Engineer: The target is an AraC-type DNA-binding protein from Ekhidna, possibly just one domain. Its site spans helices and adjoining loops, and our binder is an antibody Fv.

Target: MIAIGLTLLGVALIWYTRYRPKQQSDEQNGLDEEELKAIYNKTIELIEAEQYFLNKSLKISDLAKELSCNERYVSRAINKFSSGNFNKFINSFRIEHSKELLTGGKFDHYTIEAIADESGFSNKVSFYNAFKGDTGMSPTQYRALKQAK

Starting binder: VH: QVQLQQSGPRLVRPSQTLSLTCAISGDSITKAGTKWSWIRQSPSRGLEWLGRTALGKTWYNDYAVSVKSRITVNPDTSRNQFTLQLNSVTPEDTALYYCARDYRESGSFTRIGFEYWGQGTLVTVSS VL: QSALTQPASVSGSPGQSITISCTGTSSDVVDMSSVNWYQQHPDKAPKVLLYEDSERASGVSSRFSGSKSGNTASLTISGLQAEDQADYHCSSPYKLGLTVFGGGTKLTVL

In silico complex, binder last:
Amino acid sequence: MIAIGLTLLGVALIWYTRYRPKQQSDEQNGLDEEELKAIYNKTIELIEAEQYFLNKSLKISDLAKELSCNERYVSRAINKFSSGNFNKFINSFRIEHSKELLTGGKFDHYTIEAIADESGFSNKVSFYNAFKGDTGMSPTQYRALKQAK
Amino acid sequence: QVQLQQSGPRLVRPSQTLSLTCAISGDSITKAGTKWSWIRQSPSRGLEWLGRTALGKTWYNDYAVSVKSRITVNPDTSRNQFTLQLNSVTPEDTALYYCARDYRESGSFTRIGFEYWGQGTLVTVSS
Amino acid sequence: QSALTQPASVSGSPGQSITISCTGTSSDVVDMSSVNWYQQHPDKAPKVLLYEDSERASGVSSRFSGSKSGNTASLTISGLQAEDQADYHCSSPYKLGLTVFGGGTKLTVL
């Protein structure tokens, strides 16, 4: 009786320690909201200071490397605090830059494709789509409206 | 050719504010991709990066944790210079202080490092 | 304390090769992704030798080379010369936009 009970307790203890579910410590609860916000704010500062949005081949891993920060945490920060995924996030900076080029006067004789290129877009179609999504109008309409003054 | 020229007092009393100026010639403090740092050196700690200012959408600063509560780095675009203020100094703040420029081409991931340094200012904190 | 560890001193004879290490010492240095190396002669400001782990700055002799393996970067000086006697410093990005230097290594040419 007693020997059987001790054997079963030993087996149960081995099973408990061996098959106990791993704590899910670093997926949802690895960083709190304050830490993710700090990562997000530094990501914005880095992108603006270095003008990384002009790099057509920019990847989220490039930002993570520069920040000395895990790529998953940079991705989570962007997804949590921006209005979209990484591509939409970066395109927002490119669109703001393109607005400056479209209205600043120096680039008045540039084609829309040239403005797209100078803003970090690989092609005119993706520029038009991102610009219209952000501003509600085409780049051509935007330039014409601002230059009509 | 870019040159960084430092100025400021060489003797500061404990509890006072250490203030240094770095004047820039040969390029603009607002040049895209530039960051403007203060670095100090002592026999006991070697080179110690203190902080920097850089122009993104607006000017922003990064400060080393060890001095974050006491340091301010300010750009002055009208004079093409930037300053260091380090408050509440102690004798442990005695060091050779440098200003330096870190540069990266816009849109590039290639960082050249601190390619231009000021001449250095030995600041002694003593009664 | 610095997040980067360097030996305090190294020595070598003319013509030999020497290596100076720079090791990240904490999780705060997730990846030593842009290690720079600086040479500093007495009474002078540091001068950049290598950037991006292994790229030589303009005018730097090919005797200076860099590598990185895991969390350790290395500066190698081949064909050691008397003028190589100097202090050597590494630097790396650190904690969301900061910069950190190693403690420095004094090279003595015997």

Analyst: None of these binders has been made or tested, so structures and binding effects alike are predictions. H: and L: mark heavy- and light-chain residues, numbered sequentially along each chain. Target residues have no prefix. The reference is the best design so far, initially the starting one.

Engineer: Rate L:Leu96→Gln: helps, hurts, or neutral?

Analyst: It is predicted to hurt badly. This CDR-L3 leucine nestles against Ala38, Ile39, Lys42, Leu67 and Cys69, with a backbone hydrogen bond to Leu67. Glutamine yields no reliable pose, probably because its polar amide suits this largely hydrophobic patch poorly.

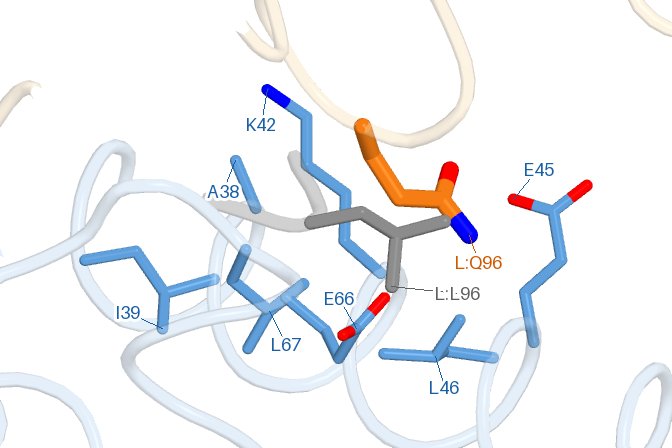
L:Leu96→Gln near Ala38, Ile39, Lys42 and Leu67, with the old side chain gray, the new one orange and target residues blue. In every panel, a dashed line is a polar contact in that particular model; a bond that most other predictions lack is treated as absent in the text.

Engineer: Would H:Gly56→Leu likely compromise the binder's hold?

Analyst: Yes, the predicted hold weakens. The CDR-H2 glycine only grazes Glu48 and Ala49, yet with leucine the binder cannot be placed confidently. The loop may lack room for a side chain or need glycine's backbone freedom.

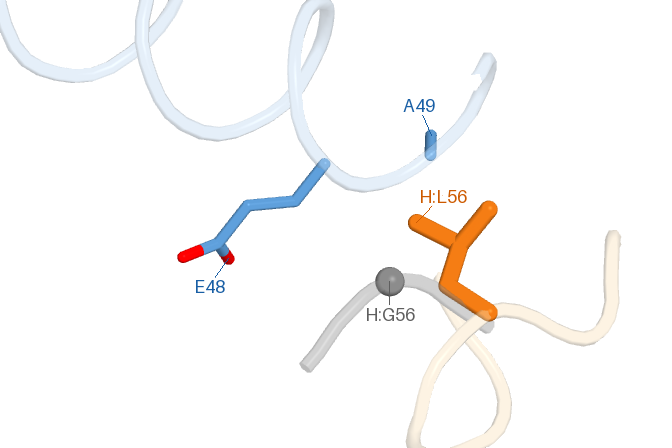
H:Gly56→Leu beside Glu48 and Ala49.

Engineer: Should I expect H:Lys57→Ser/H:Phe109→Leu to leave binding intact, or change it?

Analyst: Expect a change for the worse. H:Lys57 in CDR-H2 rests on Glu48, while H:Phe109 in CDR-H3 covers Tyr52, Asn55, Leu58 and Asp62. Smaller side chains may sacrifice packing, but the new pose is uncertain and neither edit is isolated.

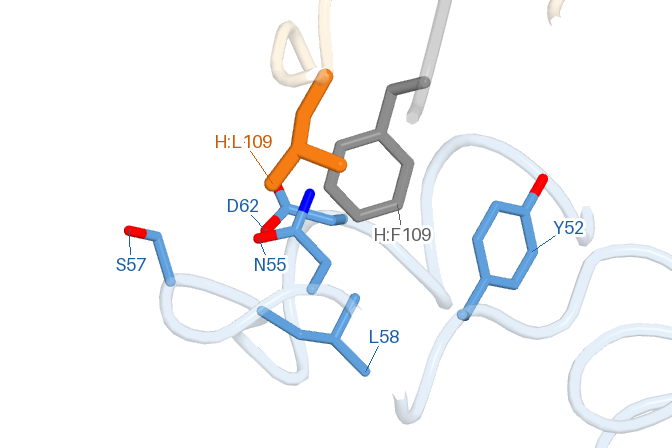
H:Phe109→Leu among Tyr52, Asn55, Leu58 and Asp62.

Engineer: Classify H:Phe109→Tyr/H:Arg111→Thr as affinity-enhancing, affinity-reducing, or neutral.

Analyst: Strongly affinity-reducing, by prediction. Tyrosine adds a hydroxyl to a packed ring, and threonine removes a CDR-H3 positive charge that brushes Glu66. Either could matter, and there is no dependable pose to distinguish them.

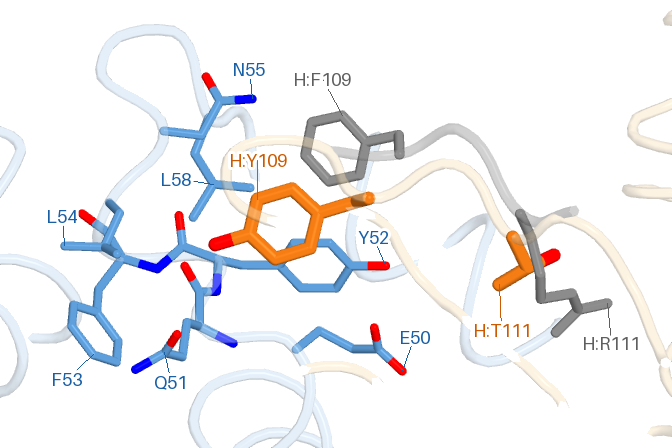
H:Phe109→Tyr/H:Arg111→Thr overlaid on the reference pose, near Tyr52, Asn55 and Leu58.

Engineer: Does H:Tyr60→Ser/L:Tyr94→Phe compromise recognition of the target?

Analyst: Yes, predicted recognition suffers severely, with no convincing pose. H:Tyr60 in CDR-H2 lies against Glu45 and Ala49, whereas L:Tyr94 in CDR-L3 hardly reaches Ser68. Losing the heavy-chain ring is a plausible cause, though the edits come together.

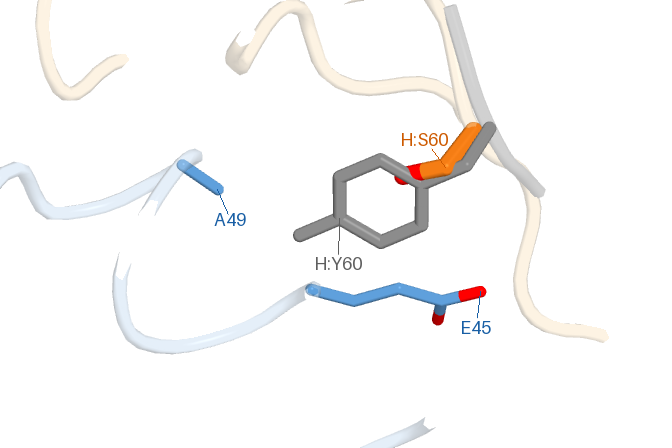
H:Tyr60→Ser overlaid on the reference pose, beside Glu45 and Ala49.

Engineer: Does H:Tyr60→Asp/L:Leu96→Trp help, hurt, or make no difference?

Analyst: It hurts greatly in the prediction, leaving the placement unresolved. Aspartate would bring negative charge toward Glu45, and tryptophan may overfill the leucine's patch around Ile39 and Leu67.

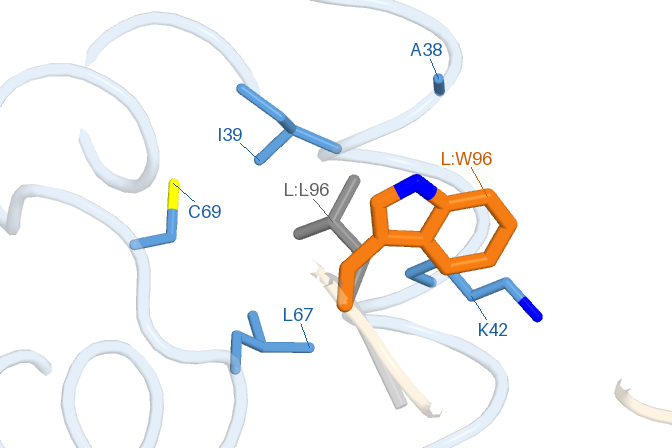
L:Leu96→Trp overlaid on the reference pose, among Ala38, Ile39, Lys42, Leu67 and Cys69.

Engineer: Would H:Tyr60→Trp alone likely loosen the hold?

Analyst: Yes, the computed hold is weaker, and no trustworthy pose emerges. Aromatic character is apparently not enough against Glu45 and Ala49, where the larger ring may fit poorly. The starting design remains the reference.

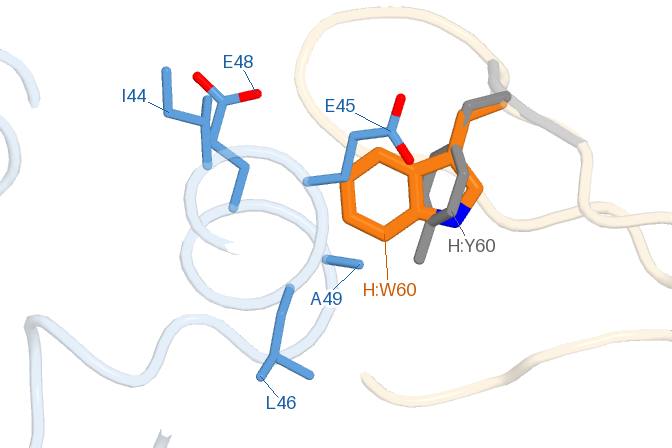
H:Tyr60→Trp overlaid on the reference pose, near Glu45, Glu48 and Ala49.

Engineer: Should L:Asp31→Glu leave binding intact, or change it?

Analyst: Predicted binding changes for the better. The CDR-L1 aspartate only skims Ser68, while the glutamate forms a backbone-to-backbone hydrogen bond with it. L:Val29 gains a similar bond to Asn70, and L:Asp28 meets Tyr73, suggesting that the longer side chain reseats the loop. H:Lys57 trades Glu48 packing for a salt bridge with Glu100, and L:Ser33 loses its packing against Lys65. This becomes the reference.

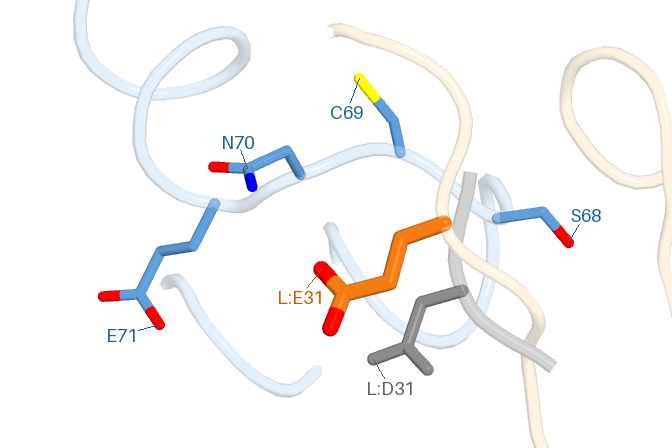
L:Asp31→Glu near Ser68, Cys69 and Asn70, with the old binder laid onto the new pose.

Engineer: How would you classify H:Ala54→Tyr/H:Phe109→Leu for affinity?

Analyst: Affinity-enhancing, as modelled. H:Ala54 in CDR-H2 has no steady contact, but tyrosine reaches far enough to hydrogen-bond with Glu45 and lean on Ala49. H:Leu109 keeps Tyr52 and Asp62 while releasing Asn55 and Leu58. Elsewhere, H:Ser106 gains packing against Gln51, and L:Leu96 loses it against Leu67. The same leucine edit appears in an earlier losing pair, so the tyrosine may drive the gain, but no design isolates it. Both edits enter the reference.

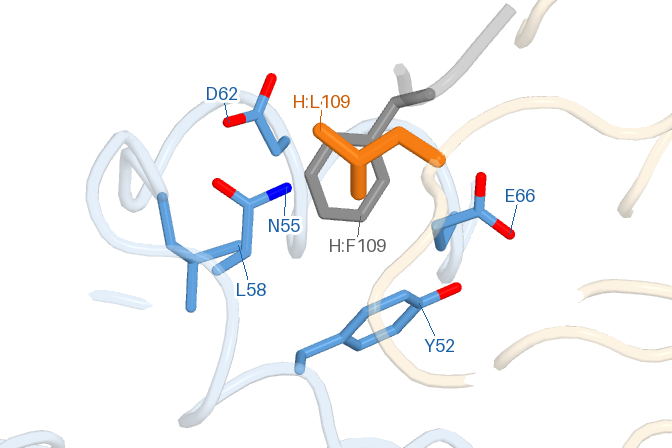
H:Phe109→Leu near Tyr52, Asp62 and Glu66.

Engineer: Does H:Arg104→Lys/L:Ser34→Asp compromise recognition?

Analyst: No, predicted recognition is about the same. In CDR-H3, lysine keeps arginine's Tyr52 hydrogen bond and Glu66 salt bridge but loses its packing against Tyr52. In CDR-L1, aspartate turns a glancing contact with Lys65 into packing and a salt bridge. Gain and loss may cancel, and the reference stays.

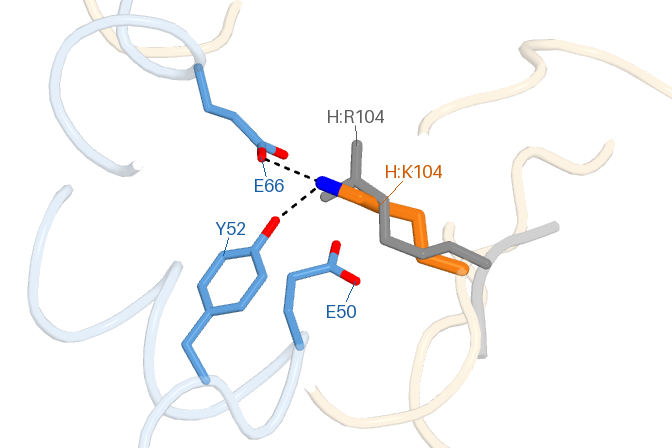
H:Arg104→Lys among Glu50, Tyr52 and Glu66.

Engineer: Rate H:Leu109→Gln/L:Tyr94→Arg: helps, hurts, or neutral?

Analyst: Roughly neutral, by prediction. Glutamine gives up leucine's packing and merely brushes Asn55 and Asp62, while arginine stays peripheral near Ser68. The binder shifts, losing contacts that include the H:Arg104 bridge to Glu66. New backbone hydrogen bonds from H:Gly33 to Ala49 and H:Lys57 to Glu48 may compensate. Neither edit is kept.

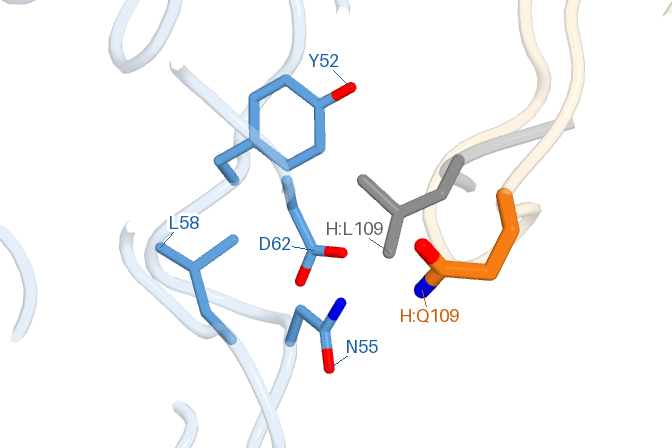
H:Leu109→Gln near Tyr52, Asn55 and Asp62.

Engineer: Would H:Leu109→Phe/L:Val29→Asp likely compromise the hold?

Analyst: Yes, the hold is expected to weaken. Phenylalanine regains Asn55 and Leu58, but aspartate loses valine's packing against Leu31 and Tyr73 and its backbone bond to Asn70. Neighboring L:Asp28 also lets go of Arg72 and Tyr73. A charge at this hydrophobic contact may unsettle CDR-L1. The reference stands.

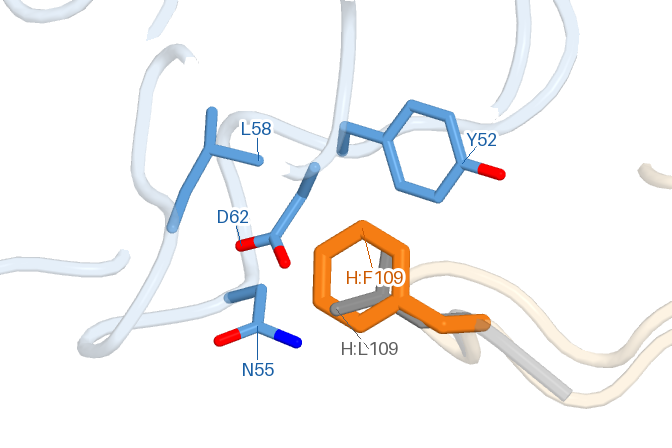
H:Leu109→Phe among Tyr52, Asn55, Leu58 and Asp62.

Engineer: Should I expect H:Leu109→Val/L:Pro93→Glu to preserve binding, or change it?

Analyst: Expect it to worsen. Valine retains the Tyr52 and Asp62 contacts. In CDR-L3, glutamate replaces a marginal contact with a backbone hydrogen bond to Ser68, but sits close to the like-charged Glu66, and L:Glu31 loses a bond to Ser68. Repulsion or the loss of proline's rigidity could be responsible. Both edits are dropped.

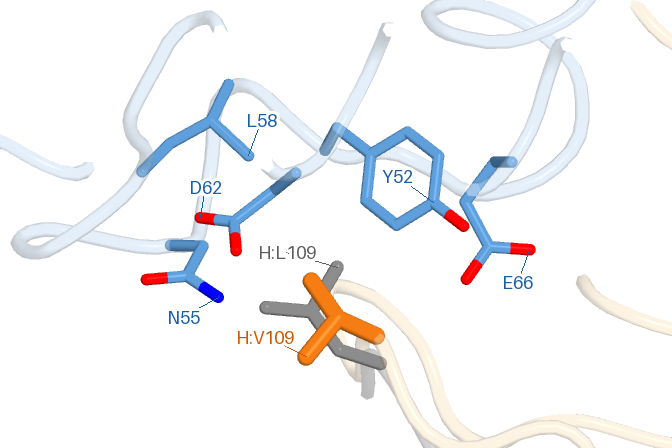
H:Leu109→Val near Tyr52, Asp62 and Glu66.

Engineer: Is H:Ser106→Pro/L:Lys95→Tyr affinity-enhancing, affinity-reducing, or neutral?

Analyst: It is predicted to enhance affinity. The CDR-L3 lysine scarcely meets Leu67 and Ser68, whereas tyrosine lies against Ile39 and Cys69 and hydrogen-bonds to Glu35. A ring with a polar tip seems suited to this hydrophobic patch and its acidic rim. In CDR-H3, proline keeps serine's packing against Gln51 without the hydrogen bond, and may stiffen the loop. Their contributions cannot be separated, and both join the reference.

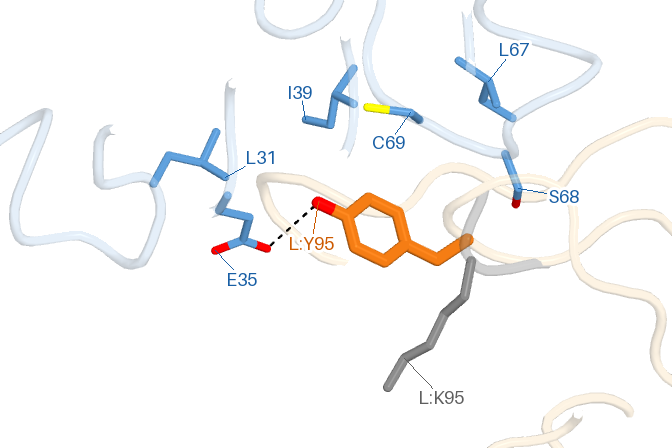
L:Lys95→Tyr near Glu35, Ile39 and Cys69.

Engineer: Does H:Tyr60→Ile/H:Leu109→Ile compromise recognition?

Analyst: No, modelled recognition is essentially unaffected. H:Ile60 still rests on Glu45 but loses tyrosine's contacts with Glu48, and H:Ile109 keeps Tyr52 and Asp62. H:Tyr54 loses its bond to Glu45, while H:Lys57 swaps its backbone bond to Glu48 for a salt bridge. Medium-sized hydrophobic side chains seem adequate in this setting. The reference is unchanged.

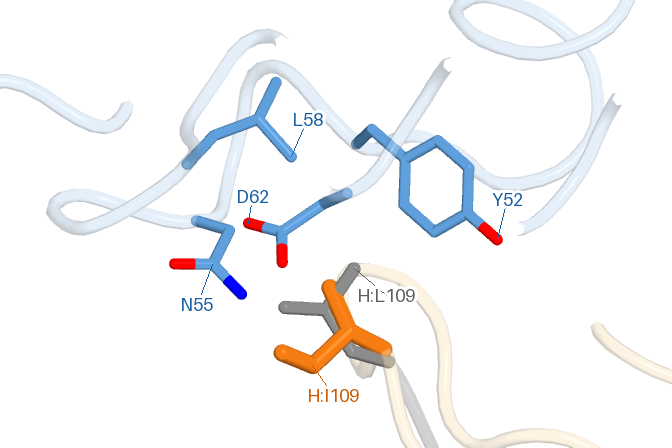
H:Leu109→Ile among Tyr52, Asn55, Leu58 and Asp62.

Engineer: Which design is best overall?

Analyst: The one carrying H:Ala54→Tyr/H:Ser106→Pro/H:Phe109→Leu/L:Asp31→Glu/L:Lys95→Tyr. Its predicted binding is far better than the start's, and its interface is modelled with confidence.

Final binder: VH: QVQLQQSGPRLVRPSQTLSLTCAISGDSITKAGTKWSWIRQSPSRGLEWLGRTYLGKTWYNDYAVSVKSRITVNPDTSRNQFTLQLNSVTPEDTALYYCARDYREPGSLTRIGFEYWGQGTLVTVSS VL: QSALTQPASVSGSPGQSITISCTGTSSDVVEMSSVNWYQQHPDKAPKVLLYEDSERASGVSSRFSGSKSGNTASLTISGLQAEDQADYHCSSPYYLGLTVFGGGTKLTVL

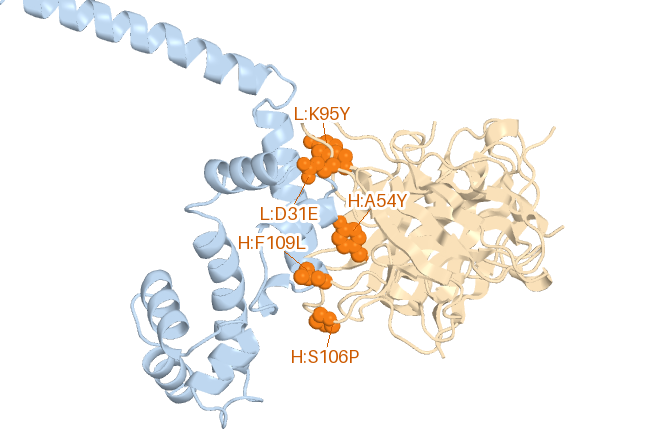
The whole final complex, with the target pale blue, the binder pale orange and side chains that differ from the start as orange spheres.

Engineer: What does this target want from a binder?

Analyst: The predictions favor hydrophobic packing around Ile39, supplied by L:Leu96 and L:Tyr95, with the tyrosine also reaching Glu35. In CDR-L1, they favor L:Glu31 bonding to Ser68 and Asn70, a hydrophobic L:Val29 against Leu31 and Tyr73, and an acidic L:Asp28 beside Arg72.

The heavy chain faces an acidic surface. H:Tyr54 and H:Tyr60 offer packing and hydrogen bonds along Glu45, Glu48 and Ala49, while positive charges meet Glu50 through H:Lys35 and Glu66 through H:Arg104 and H:Arg111. H:Pro106 rests on Gln51. H:109 appears more permissive, with leucine or isoleucine sufficient against Tyr52 and Asp62.

The predictions argue against glutamine at L:96, leucine at H:56 and tryptophan at H:60. Less certainly, because the evidence comes from paired edits, they disfavor small polar residues at H:60, a bulky ring at L:96, and negative charge at L:29 or at L:93 beside Glu66.